# Designing a minibinder for an excisionase family protein

The target is an excisionase family DNA binding protein from Demequina, possibly just one domain of it.

Target sequence: MLQQTQPATLPASLSIAEVASPACLNCSEDSVRRMIARGDLPAYRVGPRMIRIKRRDLERIMRPVTRIDLASASGGRDV

The starting binder has 89 residues: SSKKTLTATVTMKDGGYIMEIRVNVVKEGNAEDAEVKLEIRTNGEPVVKEEITLEDAINLLEDMEKNYPDAKGIEELKELIEKLKKIAQ

The two are predicted to dock like this:
């Protein structure tokens, strides 16, 4: 069995399907497309049909909520 | 002990789009994943210019093969992918 898609070693460039997969955002491909359309997730095209996402850009939206949100909402020590 | 290198340019054309793929890779000995300098231009505009792992470069180029199966130059892309896979072995 291959373990090439483990979360700790994401590829440097990903397809929409890979971004949507459980290893990444775990959402529908349509959700990824909406993120791209809104400008929330930068993407680039290779030719007329092929869309790719850079790992660096994906990682920015996968970062956990900062301490500010948790400290303000829940007294800082919950979750 | 051994050193494998590849420098290649592949040009593909599909429906008015010209996609130029430039690859430079140097793998020294038993290096885990060699870094590939990959540049892809679409109608002269650079859309990829990265130093990435050999595995990642192969995956990206295989995605191109899948998306552009009827492009002029597709056979050269297939050959490039096979050469990169041999270096990765």
């Amino acid at each position: 069995m291959l373990q090439q898609t483990q979360p700790a070693t994401l590829p440097a460039s990903l397809s929409i399907a890979e971004v949507a997969s459980p290893a990444c955002l775990n959402c529908s491909e349509d959700s990824v497309r909406r993120m791209i359309a809104r400008g929330d997730l930068p993407a680039y095209r290779v030719g007329p049909r092929m869309i790719r996402i850079k790992r660096r850009d994906l990682e920015r939206i996968m970062r956990p909520v900062t301490r500010i949100d948790l400290a303000s909402a829940s007294g800082g020590r919950d979750v | 002990s051994s050193k494998k290198t590849l420098t290649a340019t592949v040009t593909m054309k599909d429906g008015g789009y010209i996609m130029e793929i430039r690859v430079n890779v140097v793998k020294e000995g038993n290096a885990e994943d060699a870094e590939v300098k990959l540049e892809i231009r679409t109608n002269g505009e650079p859309v990829v210019k990265e130093e990435i792992t050999l595995e990642d470069a192969i995956n990206l180029l295989e995605d191109m093969e899948k998306n552009y199966p009827d492009a002029k130059g597709i056979e050269e892309l297939k050959e490039l992918i096979e050469k990169l896979k041999k270096i990765a072995q």

The site centres on the target's Tyr44 to Arg52, two strands joined by a loop, with Pro11 and Ala12 nearby. All structures here are computed, and every outcome is a prediction about binding rather than a measurement. Each trial makes replacements in the working design, the best binder so far, and is compared with it.

## Trial 1: Y68F

The binder's Tyr68 sits in a loop after its first helix. It hydrogen-bonds to the backbone of the target's Val46, Arg49 and Met50 and lies against Gly47 through Met50.

Phenylalanine here is expected to hurt, and the complex can no longer be modelled reliably. The ring remains but the hydroxyl is gone, which suggests that its hydrogen bonds anchor the target loop.

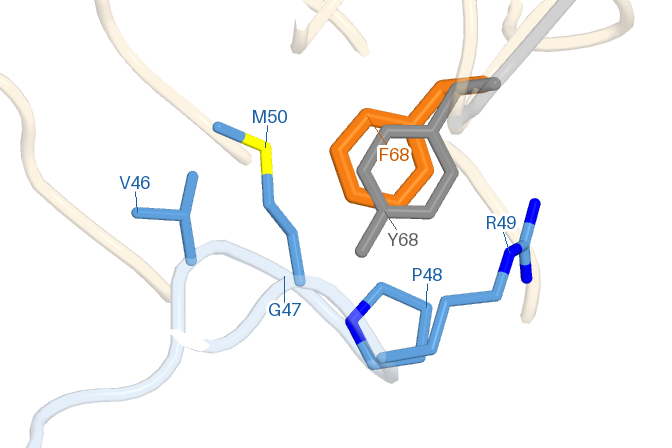
Y68F beside target Val46 to Met50, with the old side chain gray, the new one orange and target residues blue. Only one of the repeated predictions is pictured each time, with dashes for its possible hydrogen bonds; the description keeps to bonds found in a majority of the models.

## Trial 2: E65R

Glu65, in the binder's first helix, has no lasting contact with the target.

Reversing its charge is expected to make little difference. Arginine also stays clear of the target, so charge here probably matters little. Glu65 stays.

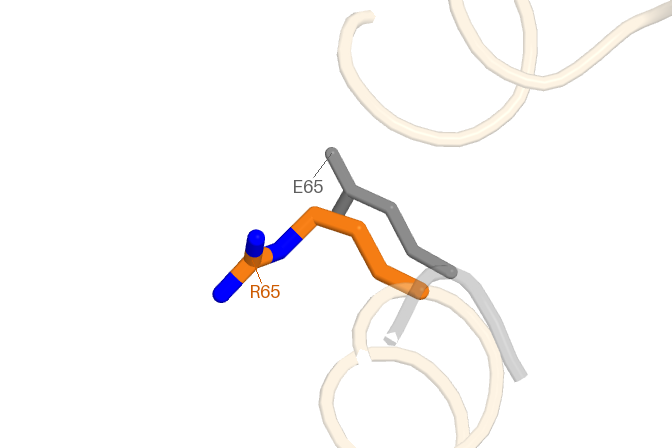
E65R, with no target residue near enough to draw.

## Trial 3: Y17M+V47Y+D63F

The binder's Tyr17, on strand 2, rests on target Gly47 and Pro48, and its Val47, on strand 4, meets target Val46. Its helical Asp63 touches target Met50 and forms a salt bridge with Arg52.

The combination is expected to hurt badly, and no dependable pose emerges. Losing a ring, crowding a small site and removing a charge could each contribute.

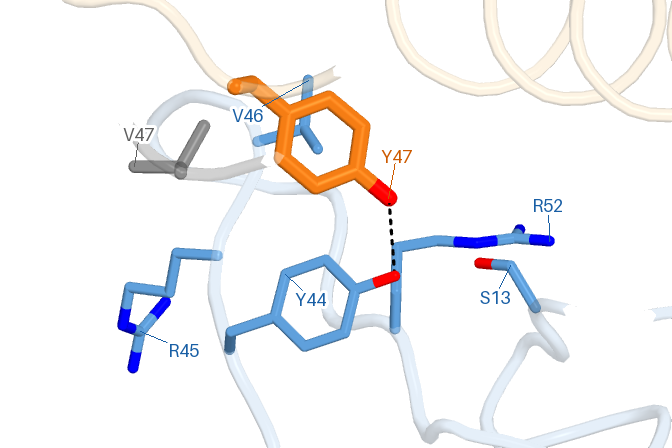
V47Y with target Ser13, Tyr44, Arg45, Val46 and Arg52.

## Trial 4: V48G+Y68F

The binder's Val48, on strand 4, leans on target Tyr44, while its Tyr68 holds the target loop.

This pair is expected to hurt greatly and leaves the binding position uncertain. Since Y68F alone costs less, V48G probably adds damage: glycine offers Tyr44 no side chain and tends to destabilize strands.

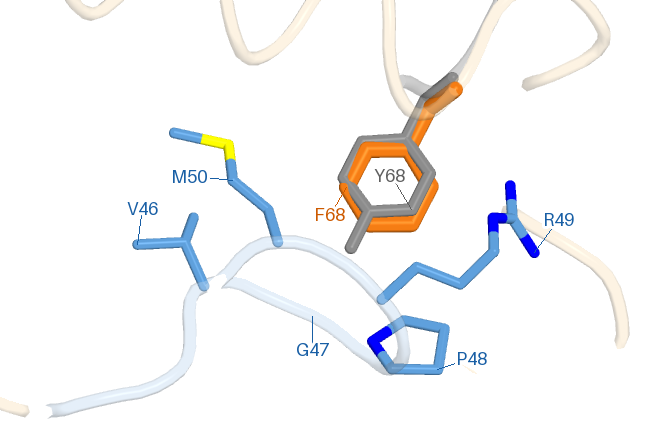
Y68F with target Val46 to Met50, the variant laid onto the earlier design's pose.

## Trial 5: E50Q+M64G

Glu50, on the binder's strand 4, has no steady partner. Met64, in its first helix, nestles against target Val46 and Met50.

Together the replacements are expected to hurt. Binder Gln50 only grazes target Ala12, Ser13 and Lys54, and Gly64 scarcely reaches target Met50. Target Val46 gains contact with binder Met19 but loses binder Val47. Lost hydrophobic packing is a plausible cause, though neither replacement is tested alone.

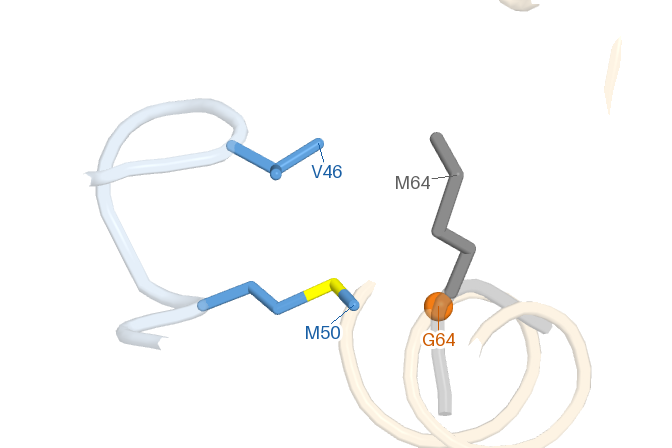
M64G with target Val46 and Met50.

## Trial 6: T11I+E65L+N67D

The binder's Thr11, on strand 1, and Glu65 lie off the interface. Its Asn67, late in the first helix, makes a backbone hydrogen bond with target Arg49 and touches Met50.

The set is expected to hurt. Asp67 keeps those contacts, and the other new side chains find none. However, binder Ile40 loses target Val46, while binder Asp63 leaves target Met50 and approaches the like-charged target Glu18. These shifts may explain the loss.

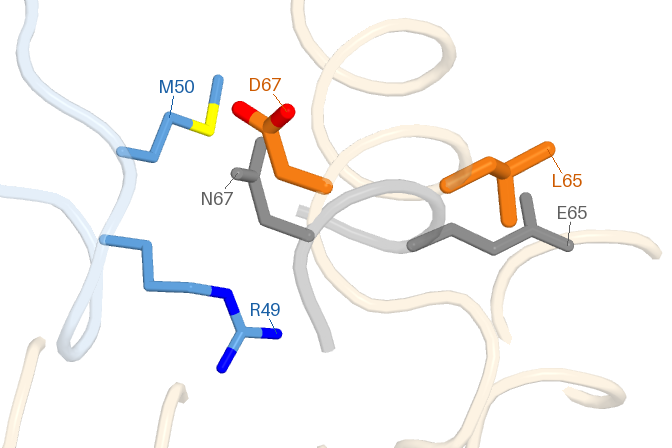
N67D and E65L with target Arg49 and Met50.

## Trial 7: D63Y

The binder's Asp63 pairs with target Arg52 and touches Met50.

Tyrosine is expected to hurt, and the binder has no clear placement. A bulky neutral ring cannot form the salt bridge, so this position probably prefers an acid. The same loss may contribute in trial 3.

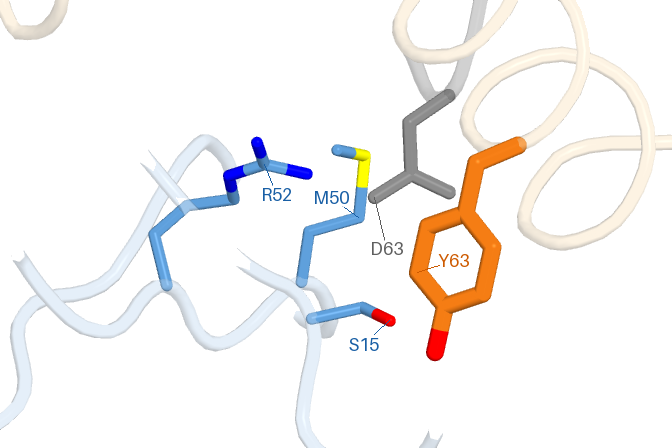
D63Y with target Ser15, Met50 and Arg52.

## Trial 8: Y68D

The binder's Tyr68 supplies both packing and backbone hydrogen bonds at the target loop.

Aspartate is expected to hurt severely, with no trustworthy model of the complex. Being short and charged, it probably replaces neither the ring nor the hydroxyl, which would explain why it fares worse than phenylalanine.

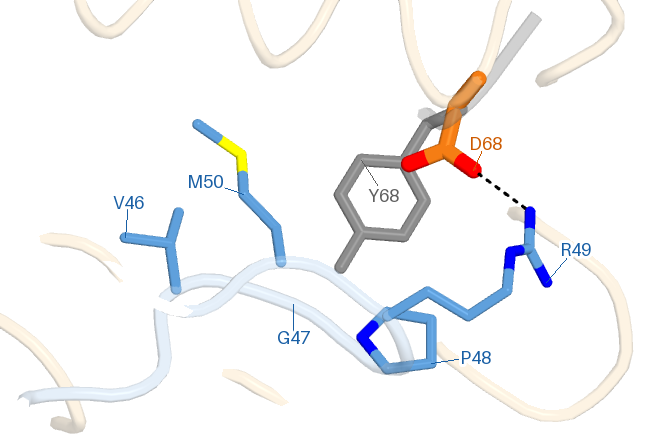
Y68D with target Val46 to Met50.

## Trial 9: E50V+L60F+Y68F

On the binder, Glu50 lacks a regular contact, Leu60 in the first helix lies against target Met50 and Arg52, and Tyr68 grips the target loop.

These replacements are expected to hurt a great deal, and the pose is unresolved. The loss exceeds that of Y68F alone, so E50V, L60F or both probably add to it.

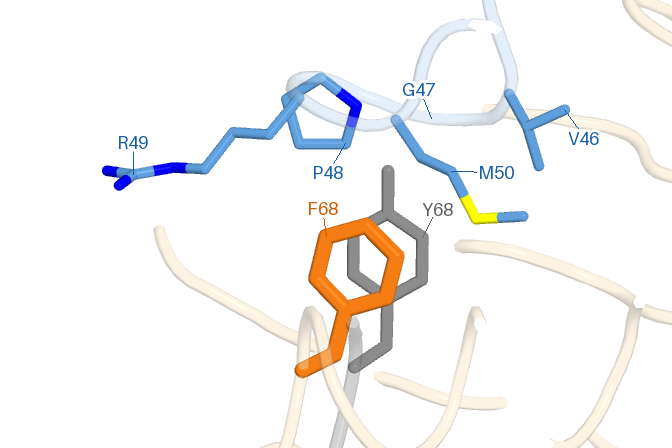
Y68F with target Val46 to Met50.

## Trial 10: V48L

The binder's Val48 contacts target Tyr44.

Leucine is expected neither to help nor to hurt. It still meets Tyr44, as binder Val47 now does too, but Val47 leaves target Val46 and binder Leu60 leaves target Met50. Gains and losses seem to cancel, and valine stays.

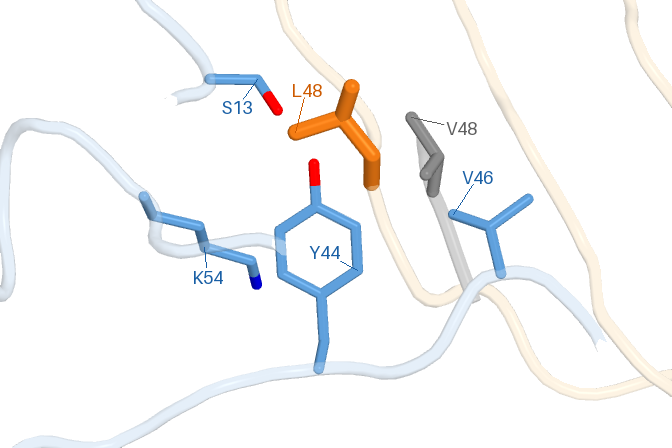
V48L with target Ser13, Tyr44, Val46 and Lys54.

## Trial 11: V48F

The binder's Val48, against target Tyr44, now becomes aromatic.

This replacement is expected to help, and it enters the working design. Phe48 reaches both Tyr44 and target Lys54. Binder Val47 moves from target Val46 to Tyr44, binder Asp56 settles against target Ala12, and binder Leu60 meets target Ser13, while Leu60 and Asp63 leave target Met50. A broad ring can cover a tyrosine and the hydrocarbon stem of a lysine, plausibly providing what leucine cannot.

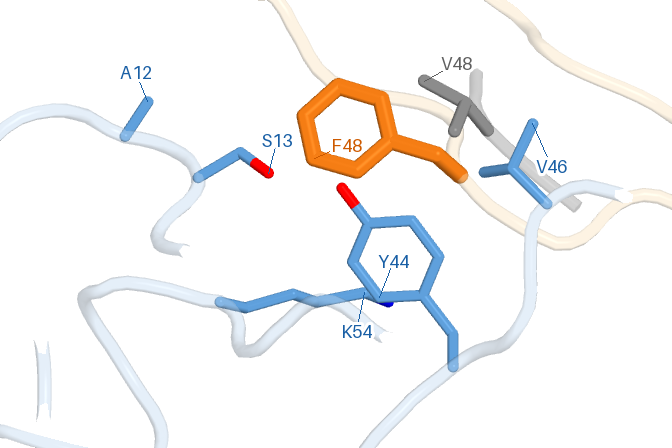
V48F with target Ala12, Ser13, Tyr44, Val46 and Lys54.

## Trial 12: K37Y

Lys37, on the binder's strand 3, makes no consistent target contact.

Tyrosine here is expected to hurt sharply, although it too stays off the target. Binder Tyr17 and Thr42 lose target Gly47, and binder Ile52 loses target Ala12. Meanwhile binder Asp14, Ile21 and Thr42 pick up target Pro48, Val46 and Arg45, respectively. The effect looks indirect, and the contacts do not explain its size.

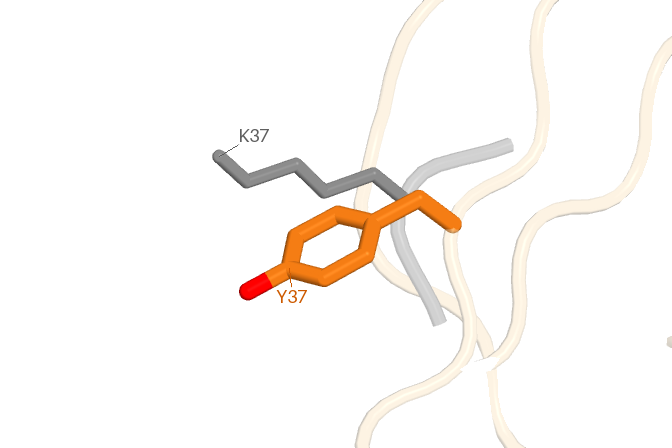
K37Y, with the old binder laid onto the new pose and no target residue near enough to draw.

## Trial 13: L60S

The binder's Leu60 now rests against target Ser13 and Arg52.

Shortening it to serine is expected to hurt. Ser60 just brushes Ser13 and misses Arg52, suggesting that the position needs enough nonpolar bulk to reach the arginine's stem.

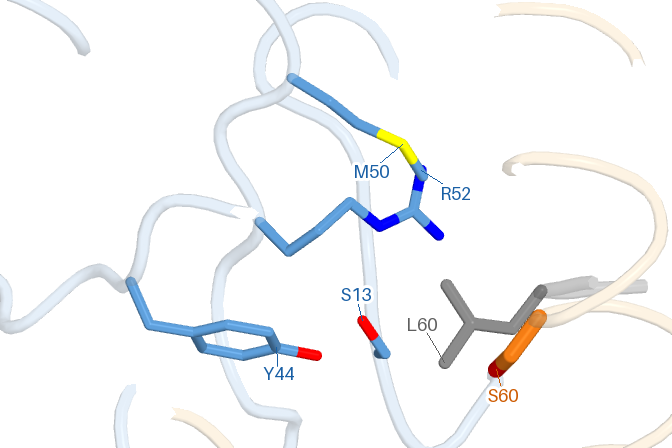
L60S with target Ser13, Tyr44, Met50 and Arg52.

## Trial 14: L60G+Y68L

The binder's Leu60 contacts target Ser13 and Arg52, and its Tyr68 binds the target loop.

The pair is expected to hurt heavily and yields no credible pose. Glycine removes the side chain at 60, and leucine lacks tyrosine's ring and hydroxyl. Both probably cost something, in unknown shares.

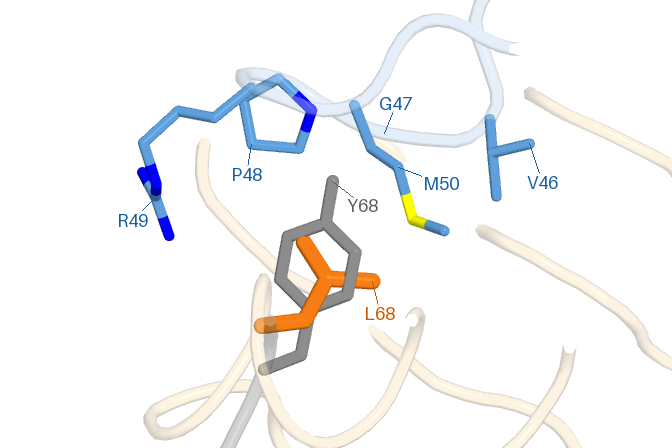
Y68L with target Val46 to Met50.

## Trial 15: E50A+D63N+Y68L

In the working design, binder Glu50 now forms a salt bridge with target Arg56, as binder Asp63 does with target Arg52. Binder Tyr68 still holds the target loop.

Replacing all three is expected to hurt considerably, and the arrangement of the complex becomes uncertain. Neutralizing the acids may matter, but losing Tyr68 could suffice.

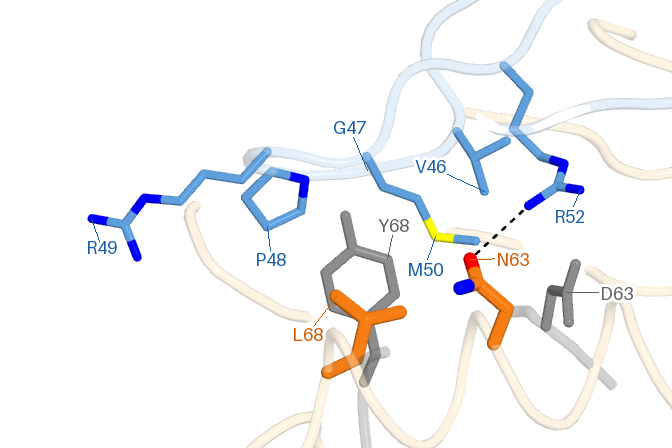
Y68L and D63N with target Val46 to Met50 and Arg52.

## Trial 16: G15E+N67E

Gly15, in a binder loop, has no stable contact. Binder Asn67 has its backbone hydrogen bond with target Arg49 and touches Met50.

The pair is expected to help, and both replacements are carried forward. Glu15 lies against target Pro48, Glu67 keeps the asparagine's contacts, and each forms a salt bridge with target Arg49. Charge pairing probably underlies the gain. Glutamate's extra length may explain why it makes a bridge that Asp67 lacks in trial 6.

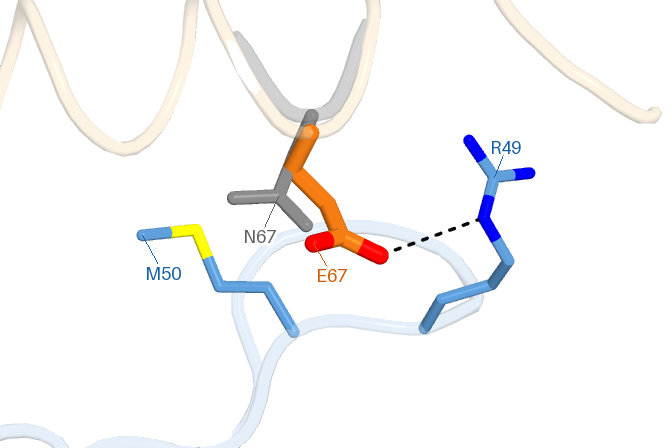
N67E with target Arg49 and Met50.

## Trial 17: T11I+N30P+I87L

The binder's Thr11 on strand 1, Asn30 in a loop and Ile87 in the second helix all lack steady target contacts.

Binding is expected to stay about the same. The new side chains also remain off the interface, which likely explains this, and none is kept.

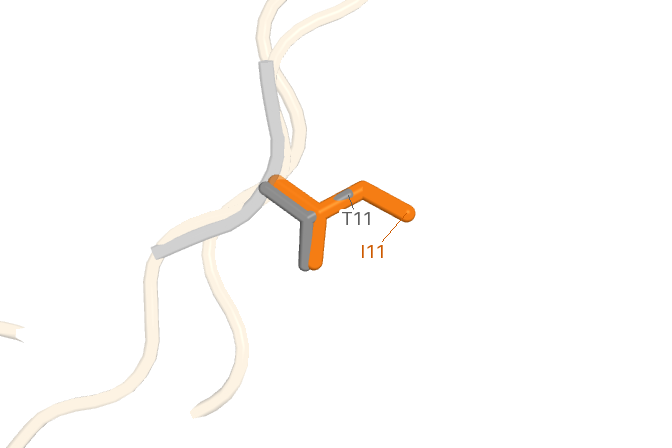
T11I, with no target residue near enough to draw.

## Trial 18: E15V

The binder's Glu15 touches target Pro48 and pairs with Arg49.

Valine is expected to have little effect, although it only skims that arginine. This salt bridge therefore seems dispensable, hinting that Glu67 matters more in trial 16. Glu15 is retained.

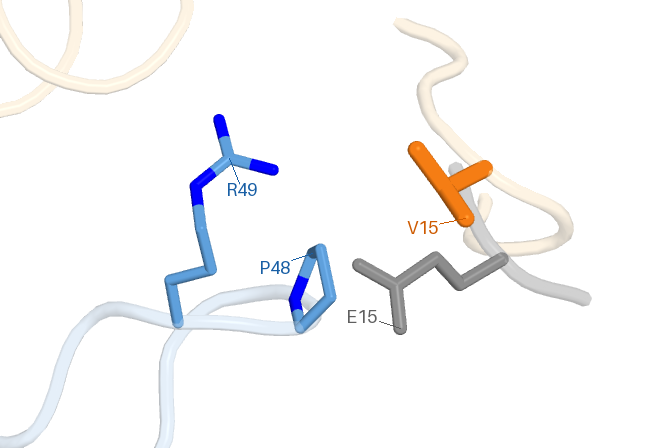
E15V with target Pro48 and Arg49.

## Trial 19: D14L+E20T+K49R

Asp14, on the binder's strand 1, forms a salt bridge with target Arg49. Binder Glu20, on strand 2, and Lys49, on strand 4, have no persistent partners.

The three together are expected to help and join the working design. Leu14 hardly touches target Arg49, and the other new side chains make no steady contact, so the contacts do not explain the gain. With binder Glu15 and Glu67 present, Asp14 may simply be redundant.

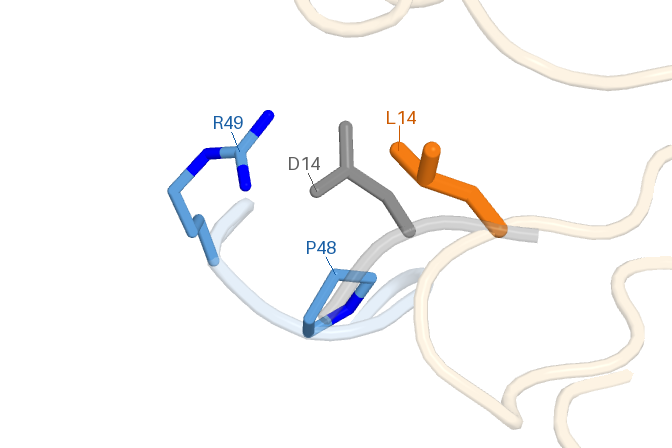
D14L with target Pro48 and Arg49.

## The final design

The best design overall carries D14L+G15E+E20T+V48F+K49R+N67E. It is predicted to bind far better than the starting binder, and its interface is modelled with confidence.

Final sequence: SSKKTLTATVTMKLEGYIMTIRVNVVKEGNAEDAEVKLEIRTNGEPVFREEITLEDAINLLEDMEKEYPDAKGIEELKELIEKLKKIAQ

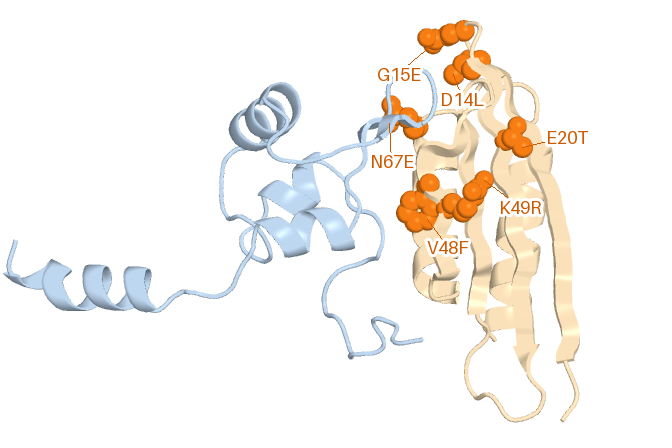
The final complex, with the target pale blue, the binder pale orange and side chains that differ from the start as orange spheres.

## What this target wants

The predictions favor tyrosine at binder position 68, with ring and hydroxyl both engaging the target's Val46 to Met50. Binder Tyr17, Met19, Ile40 and Met64 surround that segment with nonpolar surface, while binder Thr42 and Asp56 hydrogen-bond to target backbone at Arg45 and Gly47, and at Ala12, respectively. These supporting roles are not tested individually.

At binder position 48 the predictions favor an aromatic ring spanning target Tyr44 and Lys54, and at 60 a leucine against target Ser13 and Arg52. They also favor acids facing the target's arginines: binder Asp63 at Arg52 and, less certainly, Glu67 at Arg49 and Glu50 at Arg56. Further acids near target Arg49 appear optional.

The changes to avoid, on these predictions, are replacing binder Tyr68, putting a ring at 63, and shrinking the side chains at 60 or, probably, 48 and 64. Positions off the interface also need care, as the predicted cost of K37Y shows.